# Mutating a nanobody against a mannitol-specific enzyme IIA

The target, mannitol-specific phosphotransferase enzyme IIA component from Absicoccus: MMEELLKENISIETEPKSKTVIIQELGNRLCQSGYTDQAYTDAMLATEKMYETVVGFGLAIPHGQSDTVHHSGMAIMAFPQGTIWDDQIVKMVIALAAKERDHLRMLTDIAIVCSGQEEVNQLACSSIDTIAQAFTAKE

The starting binder, a 116-residue nanobody: QLQLVESGGGLVQAGGSLRLSCTASGSANSMGWFRQGPGKEREFVAVIHVVFGIKYYVDSVKGRFTISRDNAKNTLYLQMNSLKSEDTAVYYCAADAGEGYEFDYWGKGTRVTVSS

The predicted pose of the binder on its target:
């Protein structure tokens, strides 16, 4: 089974980016790593057009509901200085590509890691290795 | 043990609206609505992730049904608009405490009948 988060799909961003650019870049990572077809980016943009995907704690979780997900996975941009997302400051963006049976489990796994504002702030200021370790068990 | 109590079912004409409620006695990771129509197996309708509020719907209800939750009242809602005869079913509230899409706790159900 494919890893749900690859280190190459995590980036630390020193400059703010628009919501649309972030979703497009993260969707491209998911596609190029084999989690989705390219069409999944459009599914995420469509969801964002209908609903805000900012979920609190300085966290946004762009996602789509699409049969173009081949393997469940995620891609991450961390913004230590923050970026503006629908008039809110966001420090962590996790694009989620989940097959139907995985989506609630993966959201719960994210909620355990990103359990509050302070946890998200600390993680956003962490190294790529620290972020990757937070979402994967080391056993 | 988590207890779930549904209310709000009834008889409604096609095109009408109805709001279902489900009061929970404790916490869950996700809550959802399922339904069982006459002669059919129980099917997924809608689910909400409790912490993040992210929602998923079966395609047949998208744009017509809205799932929501009042955290202070520990109450799950299903707003059903533009009702069709095929929406006739017993609607069940369900909760997941520790597993992804597998729901271990179920209410007794509330009947919705949509007449043409």
């Amino acid at each position: 089974m494919m890893e749900e988060l690859l280190k190459e799909n995590i980036s630390i961003e020193t400059e703010p980016k628009s919501k649309t650019v972030i979703i497009q870049e993260l969707g491209n990572r998911l596609c190029q790593s084999g989690y989705t077809d390219q069409a999944y980016t459009d599914a995420m943009l469509a969801t964002e057009k209908m609903y805000e995907t900012v979920v609190g704690f300085g966290l946004a979780i762009p996602h789509g509901q699409s049969d173009t997900v081949h393997h469940s996975g995620m891609a991450i941009m961390a913004f230590p200085q923050g970026t503006i997302w629908d008039d809110q400051i966001v420090k962590m963006v996790i694009a989620l590509a989940a097959k139907e049976r995985d989506h609630l489990r993966m959201l719960t796994d994210i909620a355990i890691v990103c359990s509050g504002q302070e946890e998200v702030n600390q993680l956003a200021c962490s190294s790529i290795d620290t972020i990757a370790q937070a979402f994967t068990a080391k056993e | 043990q988590l207890q779930l109590v549904e209310s709000g079912g009834g008889l409604v004409q096609a095109g009408g609206s109805l709001r279902l409620s489900c009061t929970a006695s404790g916490s869950a990771n996700s809550m959802g609505w399922f339904r069982q129509g006459p002669g059919k197996e129980r099917e997924f309708v809608a689910v909400i992730h409790v912490v993040f509020g992210i929602k998923y719907y079966v395609d047949s209800v998208k744009g017509r049904f809205t799932i929501s939750r009042d955290n202070a009242k520990n109450t799950l809602y299903l707003q059903m608009n533009s009702l069709k005869s095929e929406d006739t079913a017993v609607y069940y509230c369900a909760a997941d405490a520790g597993e992804g899409y597998e729901f271990d706790y179920w209410g007794k159900g509330t009947r919705v009948t949509v007449s043409s």

The target site pairs a helical face bearing Leu104, Leu107, Thr108 and Ala111 with loops bearing Val55, Ile61 and His63. Numbering is sequential along each chain, without an antibody scheme. All structures and mutation effects here are computed predictions, not measurements. Each candidate is compared with the baseline, the best design so far.

## V51G and F52Q

What verdict would you give V51G with F52Q? Very unfavourable; predicted binding drops sharply. Binder Phe52 lies against a nonpolar patch including target Val55, Leu59, Ile61 and Ile110. In a shifted pose, Gln52 instead hydrogen-bonds to the target backbone at Ala111 and Ser115, while Gly51 loses valine's contact with Ala111. Either mutation could be responsible.

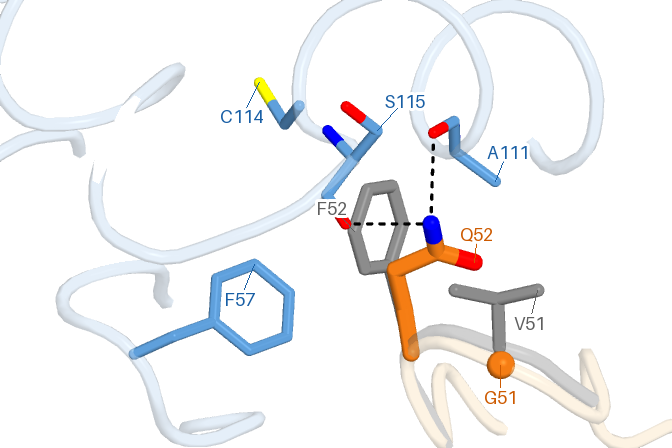
V51G and F52Q near target Phe57, Ala111 and Ser115, with old side chains gray, new ones orange and target residues blue. Only one of the repeated predictions is pictured each time, with dashes for its possible hydrogen bonds; the discussion ignores those that don't recur across predictions.

## N29F and F52Q

If you tried N29F with F52Q, what would you anticipate? A predicted improvement, and both enter the baseline. Binder Asn29 only grazes target Thr108, whereas the larger Phe29 reaches Ile112. The pose shifts, and Gln52 meets target Phe57 and hydrogen-bonds to the Ala111 backbone. Since both candidates so far carry Gln52, its accompanying mutation appears to matter.

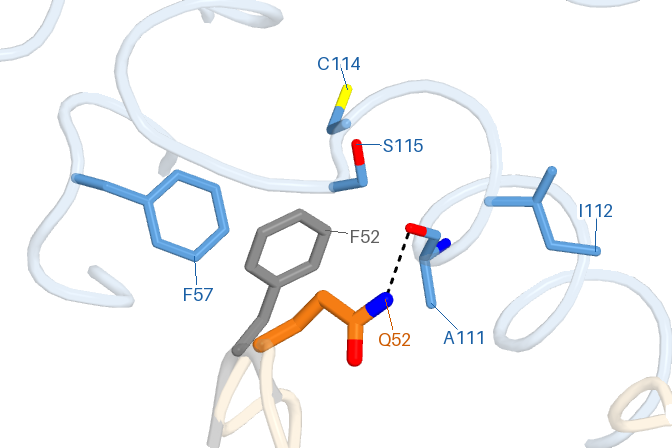
F52Q near target Phe57, Ala111 and Ser115.

## Q52L

Does Q52L strengthen the binder's hold? No, predicted binding gets much weaker. Leucine still touches target Ala111 but loses Phe57 and Ser115, and its side chain cannot hydrogen-bond to the backbone. This single mutation suggests that glutamine's amide helps grip the end of the target helix.

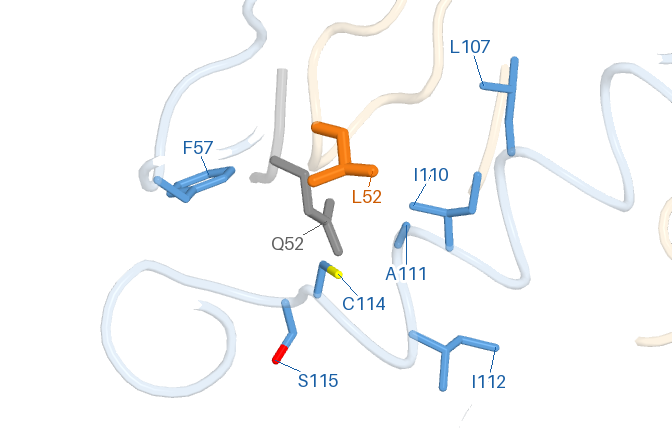
Q52L near target Phe57, Ala111 and Ser115.

## Y56L and Y101E

Would the Y56L and Y101E variant bind less well than the baseline? Yes, far less well, by prediction. Binder Tyr56 rests against target His63, His103 and Leu107, while binder Tyr101 lies along Arg105, Thr108 and Ile112 and hydrogen-bonds to Asp109. The candidate has no reliable pose. Losing both rings may hurt, as may placing an acid near target Asp109.

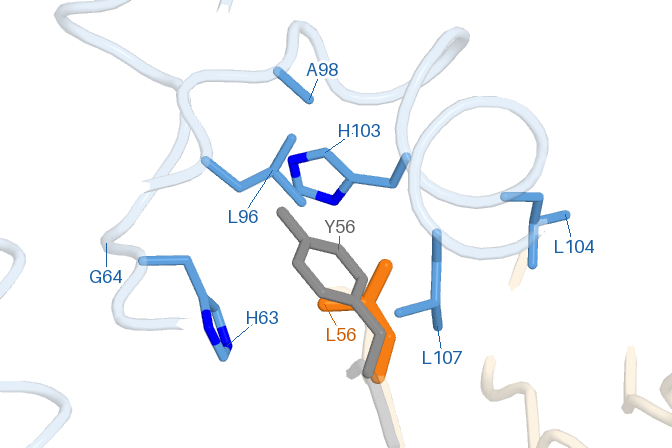
Y56L near target His63, His103 and Leu107.

## Q52L and Y101W

How would you judge Q52L with Y101W? Very unfavourable; modelled binding falls steeply. Leu52 again forfeits the hydrogen bond to target Ala111. Binder Trp101 touches target Arg101 in place of tyrosine's partners, including Asp109. Because Q52L is damaging alone, tryptophan's share is unclear.

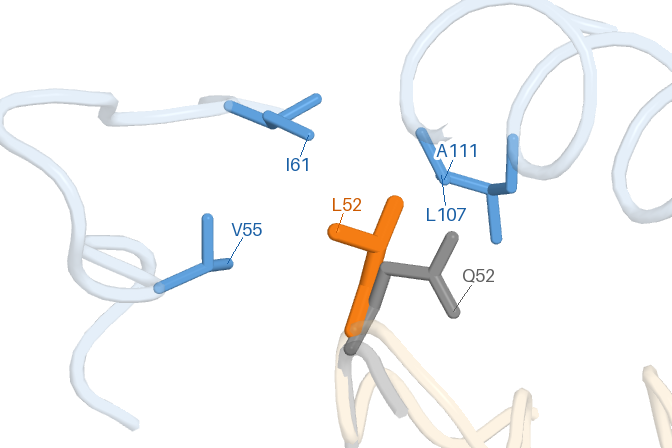
Q52L near target Val55, Leu107 and Ala111.

## V51L and Y56S

What would you expect from V51L with Y56S? A large decline in predicted binding, with no dependable pose. Binder Val51 only brushes target Ser115, whereas Tyr56 sits against target His63, His103 and Leu107. Serine is probably too small to replace that ring, although the bulkier Leu51 may also contribute.

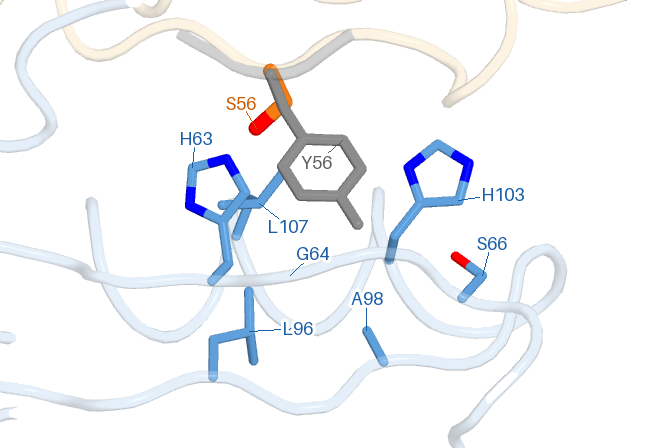
Y56S near target His63, His103 and Leu107, with the candidate laid onto the baseline's pose.

## Y101N

Does Y101N tighten the binder's grip? No, predicted binding gets weaker. Asparagine keeps contact with target Arg105 and Thr108 but loses Ile112 and the hydrogen bond to Asp109, probably because it is too short. New backbone hydrogen bonds from binder Gly63 and Phe65 to target Tyr51 apparently do not compensate.

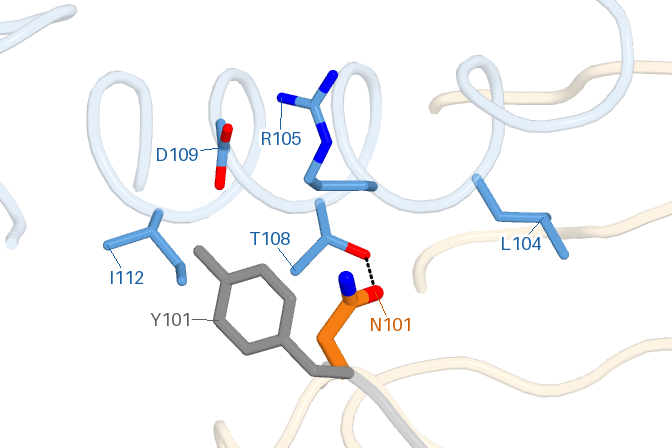
Y101N near target Arg105, Thr108, Asp109 and Ile112.

## F29P and F103Y

Would F29P with F103Y bind less well than the baseline? Yes, it is expected to bind far less well. Binder Pro29 loses phenylalanine's contact with target Ile112, and binder Tyr103 scarcely reaches target Leu104. Both mutations reduce nonpolar contact, and proline may also distort its loop, so neither can be singled out.

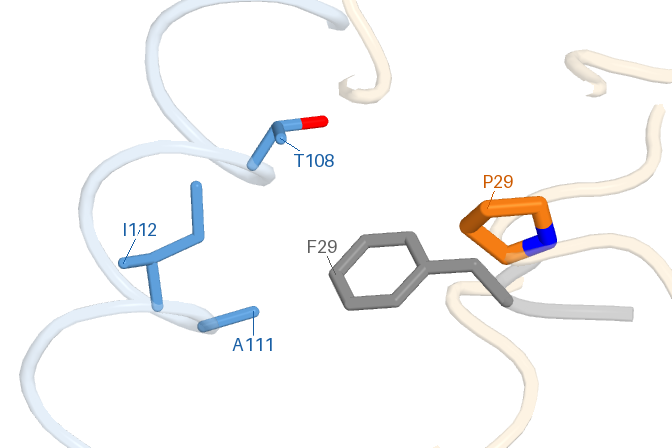
F29P near target Thr108, Ala111 and Ile112.

## G53S and I54Y

What is your verdict on G53S with I54Y? Very unfavourable; computed binding goes far down, and the pose is uncertain. In the baseline, binder Gly53 skims target Val55, while Ile54 fits against target Ile61 and Ala111. Tyrosine may be too bulky there, or the turn may need glycine's flexibility.

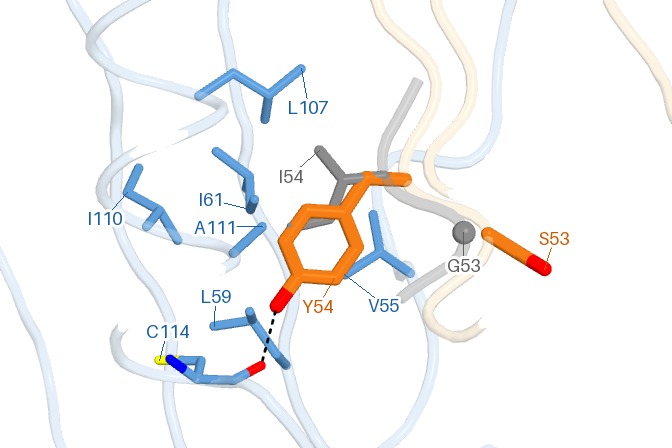
G53S and I54Y near target Val55, Ile61 and Ala111.

## G100N

If you tried G100N, what outcome would you anticipate? A predicted improvement, and Asn100 joins the baseline. Glycine's backbone hydrogen bond to target Thr108 disappears, and asparagine finds no lasting partner. The backbones of binder Gly63 and Phe65 gain hydrogen bonds to target Tyr51, but these also appear in losing candidates, so the contacts do not explain the gain.

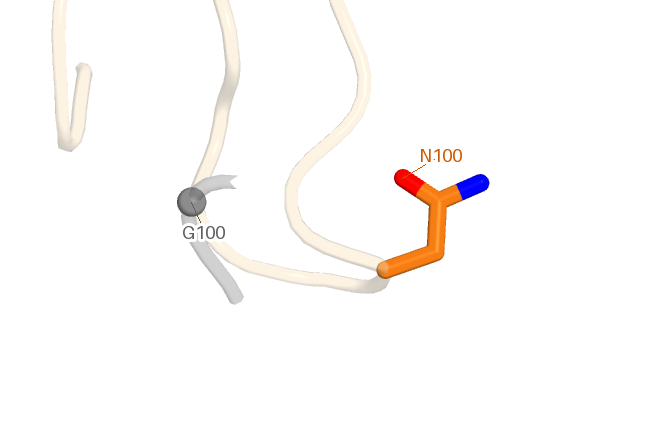
G100N, with no target residue close enough to be drawn.

## Y56T and Y101V

Do Y56T and Y101V strengthen the hold on the target? No, modelled binding gets much weaker, and no trustworthy pose emerges. Short, branched side chains probably cannot span the gaps that the tyrosines fill, from binder position 56 to target His63, His103 and Leu107, and from position 101 to target Thr108 and Ile112.

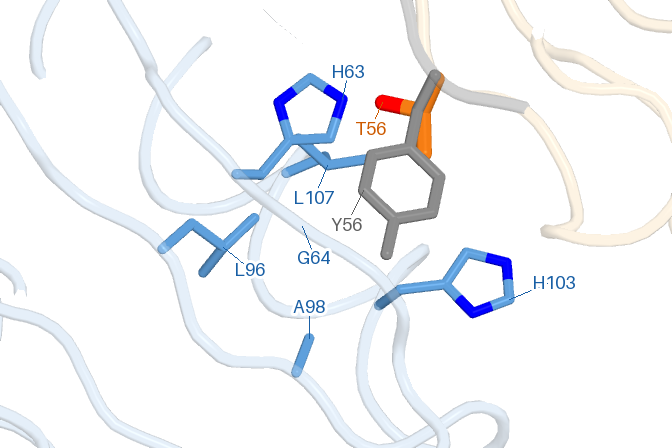
Y56T near target His63, His103 and Leu107, with the candidate laid onto the baseline's pose.

## H49Y and D96N

Would the H49Y and D96N variant bind less well than the baseline? No, it is predicted to bind better, and both mutations are kept. Binder Tyr49 retains histidine's contacts with target Leu107 and Ala111, and adds hydrogen bonds to the Thr108 side chain and the backbone of Leu104 and Thr108. Binder Tyr101 also regains its hydrogen bond to target Asp109. Tyrosine's longer reach and hydroxyl offer a plausible explanation. Position 96 makes no consistent target contact before or after, though Asn96 could help indirectly.

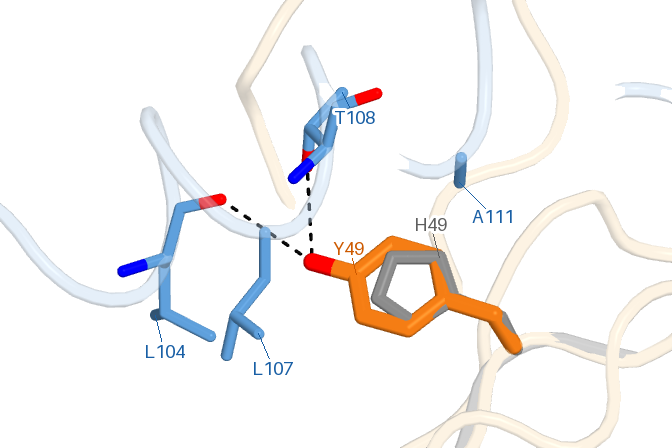
H49Y near target Leu104, Leu107, Thr108 and Ala111.

## V51I and Q52F

How would you rate V51I with Q52F? Very unfavourable; predicted binding drops steeply. Binder Phe52 returns to the nonpolar patch, giving up hydrogen bonds to the target backbone at Gly56 and Ala111, and Ile51 loses valine's contact with target Phe57. The pose shifts, and binder Tyr49 loses its hydrogen bonds to target Thr108. The extra nonpolar contact may come at the cost of this polar network.

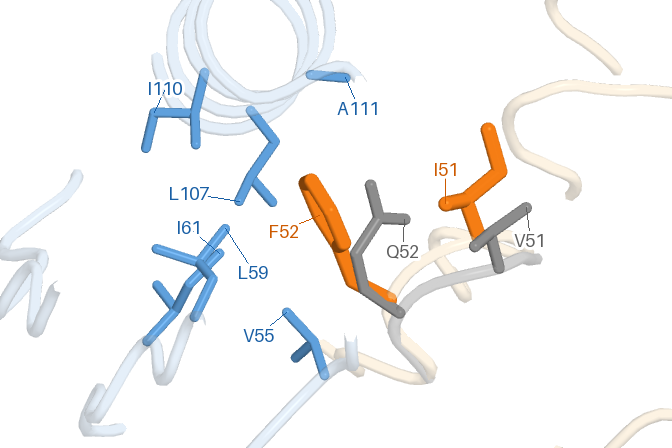
V51I and Q52F near target Val55, Leu59, Ile61 and Ile110.

## Y49R and Q52F

What would you anticipate from Y49R with Q52F? A large decline in expected binding. The binder cannot be placed with confidence, so its new contacts are unknown. Both mutations replace residues that hydrogen-bond to the target helix, and arginine's charge may sit poorly beside target Leu107 and Ala111.

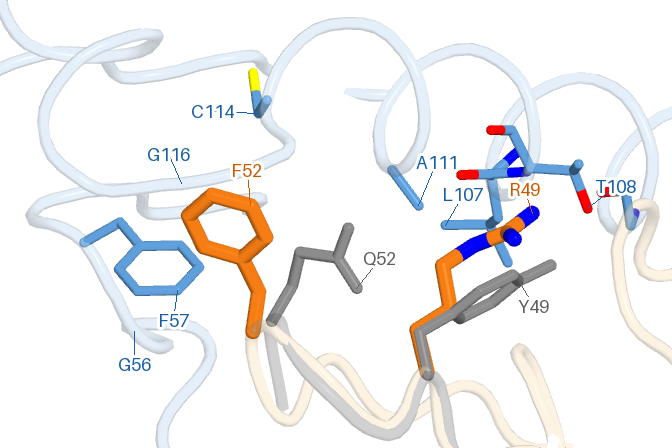
Y49R and Q52F near target Phe57, Leu107, Thr108 and Ala111, with the candidate laid onto the baseline's pose.

## Q52E

Does Q52E strengthen binding? No, it is predicted to get much weaker, with no reliable pose. Glutamate is about the size of glutamine, but it is charged and lacks the amide's hydrogen-bond donor. That donor probably serves the backbone carbonyl of target Ala111, which would also account for leucine's poor showing.

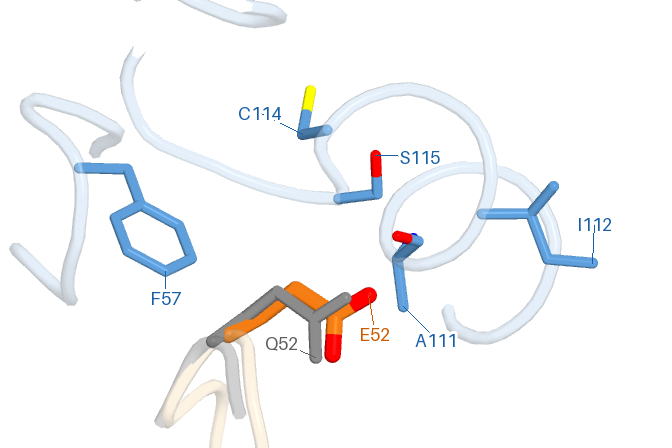
Q52E near target Phe57, Ala111 and Ser115, with the candidate laid onto the baseline's pose.

## F29V and Y49W

Would F29V with Y49W bind less well than the baseline? Yes, less well, by prediction. Binder Val29 loses phenylalanine's contact with target Ala111. Trp49 covers the helix and still hydrogen-bonds to the target Thr108 side chain, but lacks tyrosine's bonds to the backbone. Binder Gln52 also loses its backbone hydrogen bond with target Gly56. Either mutation may account for the decline.

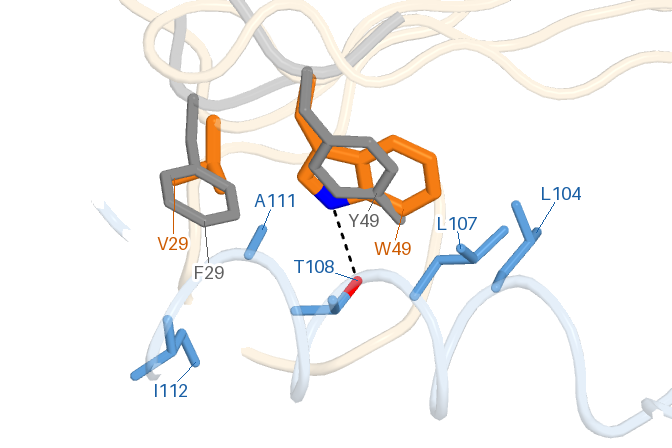
F29V and Y49W near target Leu104, Thr108 and Ala111.

## What the target wants from a binder

The best design carries N29F, H49Y, F52Q, D96N and G100N: QLQLVESGGGLVQAGGSLRLSCTASGSAFSMGWFRQGPGKEREFVAVIYVVQGIKYYVDSVKGRFTISRDNAKNTLYLQMNSLKSEDTAVYYCAANAGENYEFDYWGKGTRVTVSS

It is predicted to bind far better than the starting nanobody, and its interface is modelled with confidence.

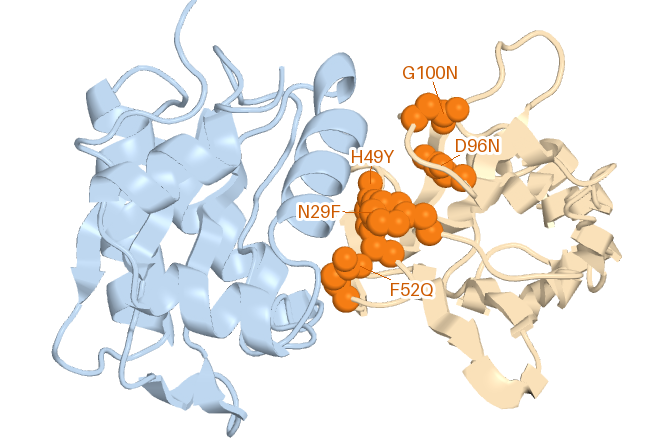
The whole final complex, with the target pale blue, the binder pale orange and the side chains that differ from the start as orange spheres.

The predictions favor a binder that covers the target helix from Leu104 to Ala111 and also hydrogen-bonds to it. The clearest evidence, from single mutations, supports a neutral amide at binder position 52, directed at the target Ala111 backbone, and tyrosine over asparagine at 101, reaching target Asp109. Asn100 is also favored, for unclear reasons.

Paired mutations give less certain support to tyrosine at binder position 49 against target Thr108, tyrosine at 56 against target His63 and His103, and phenylalanine at 29 near the helix end. Binder Val51 and Ile54 supply nonpolar contact with the target loops, and Phe103 with target Leu104.

The predictions disfavor leucine or glutamate at binder position 52, along with the candidates that restore phenylalanine there, shrink positions 29 or 56, or enlarge 53 and 54. At this site, more nonpolar contact seems a poor trade for well-placed hydrogen bonds to the target backbone.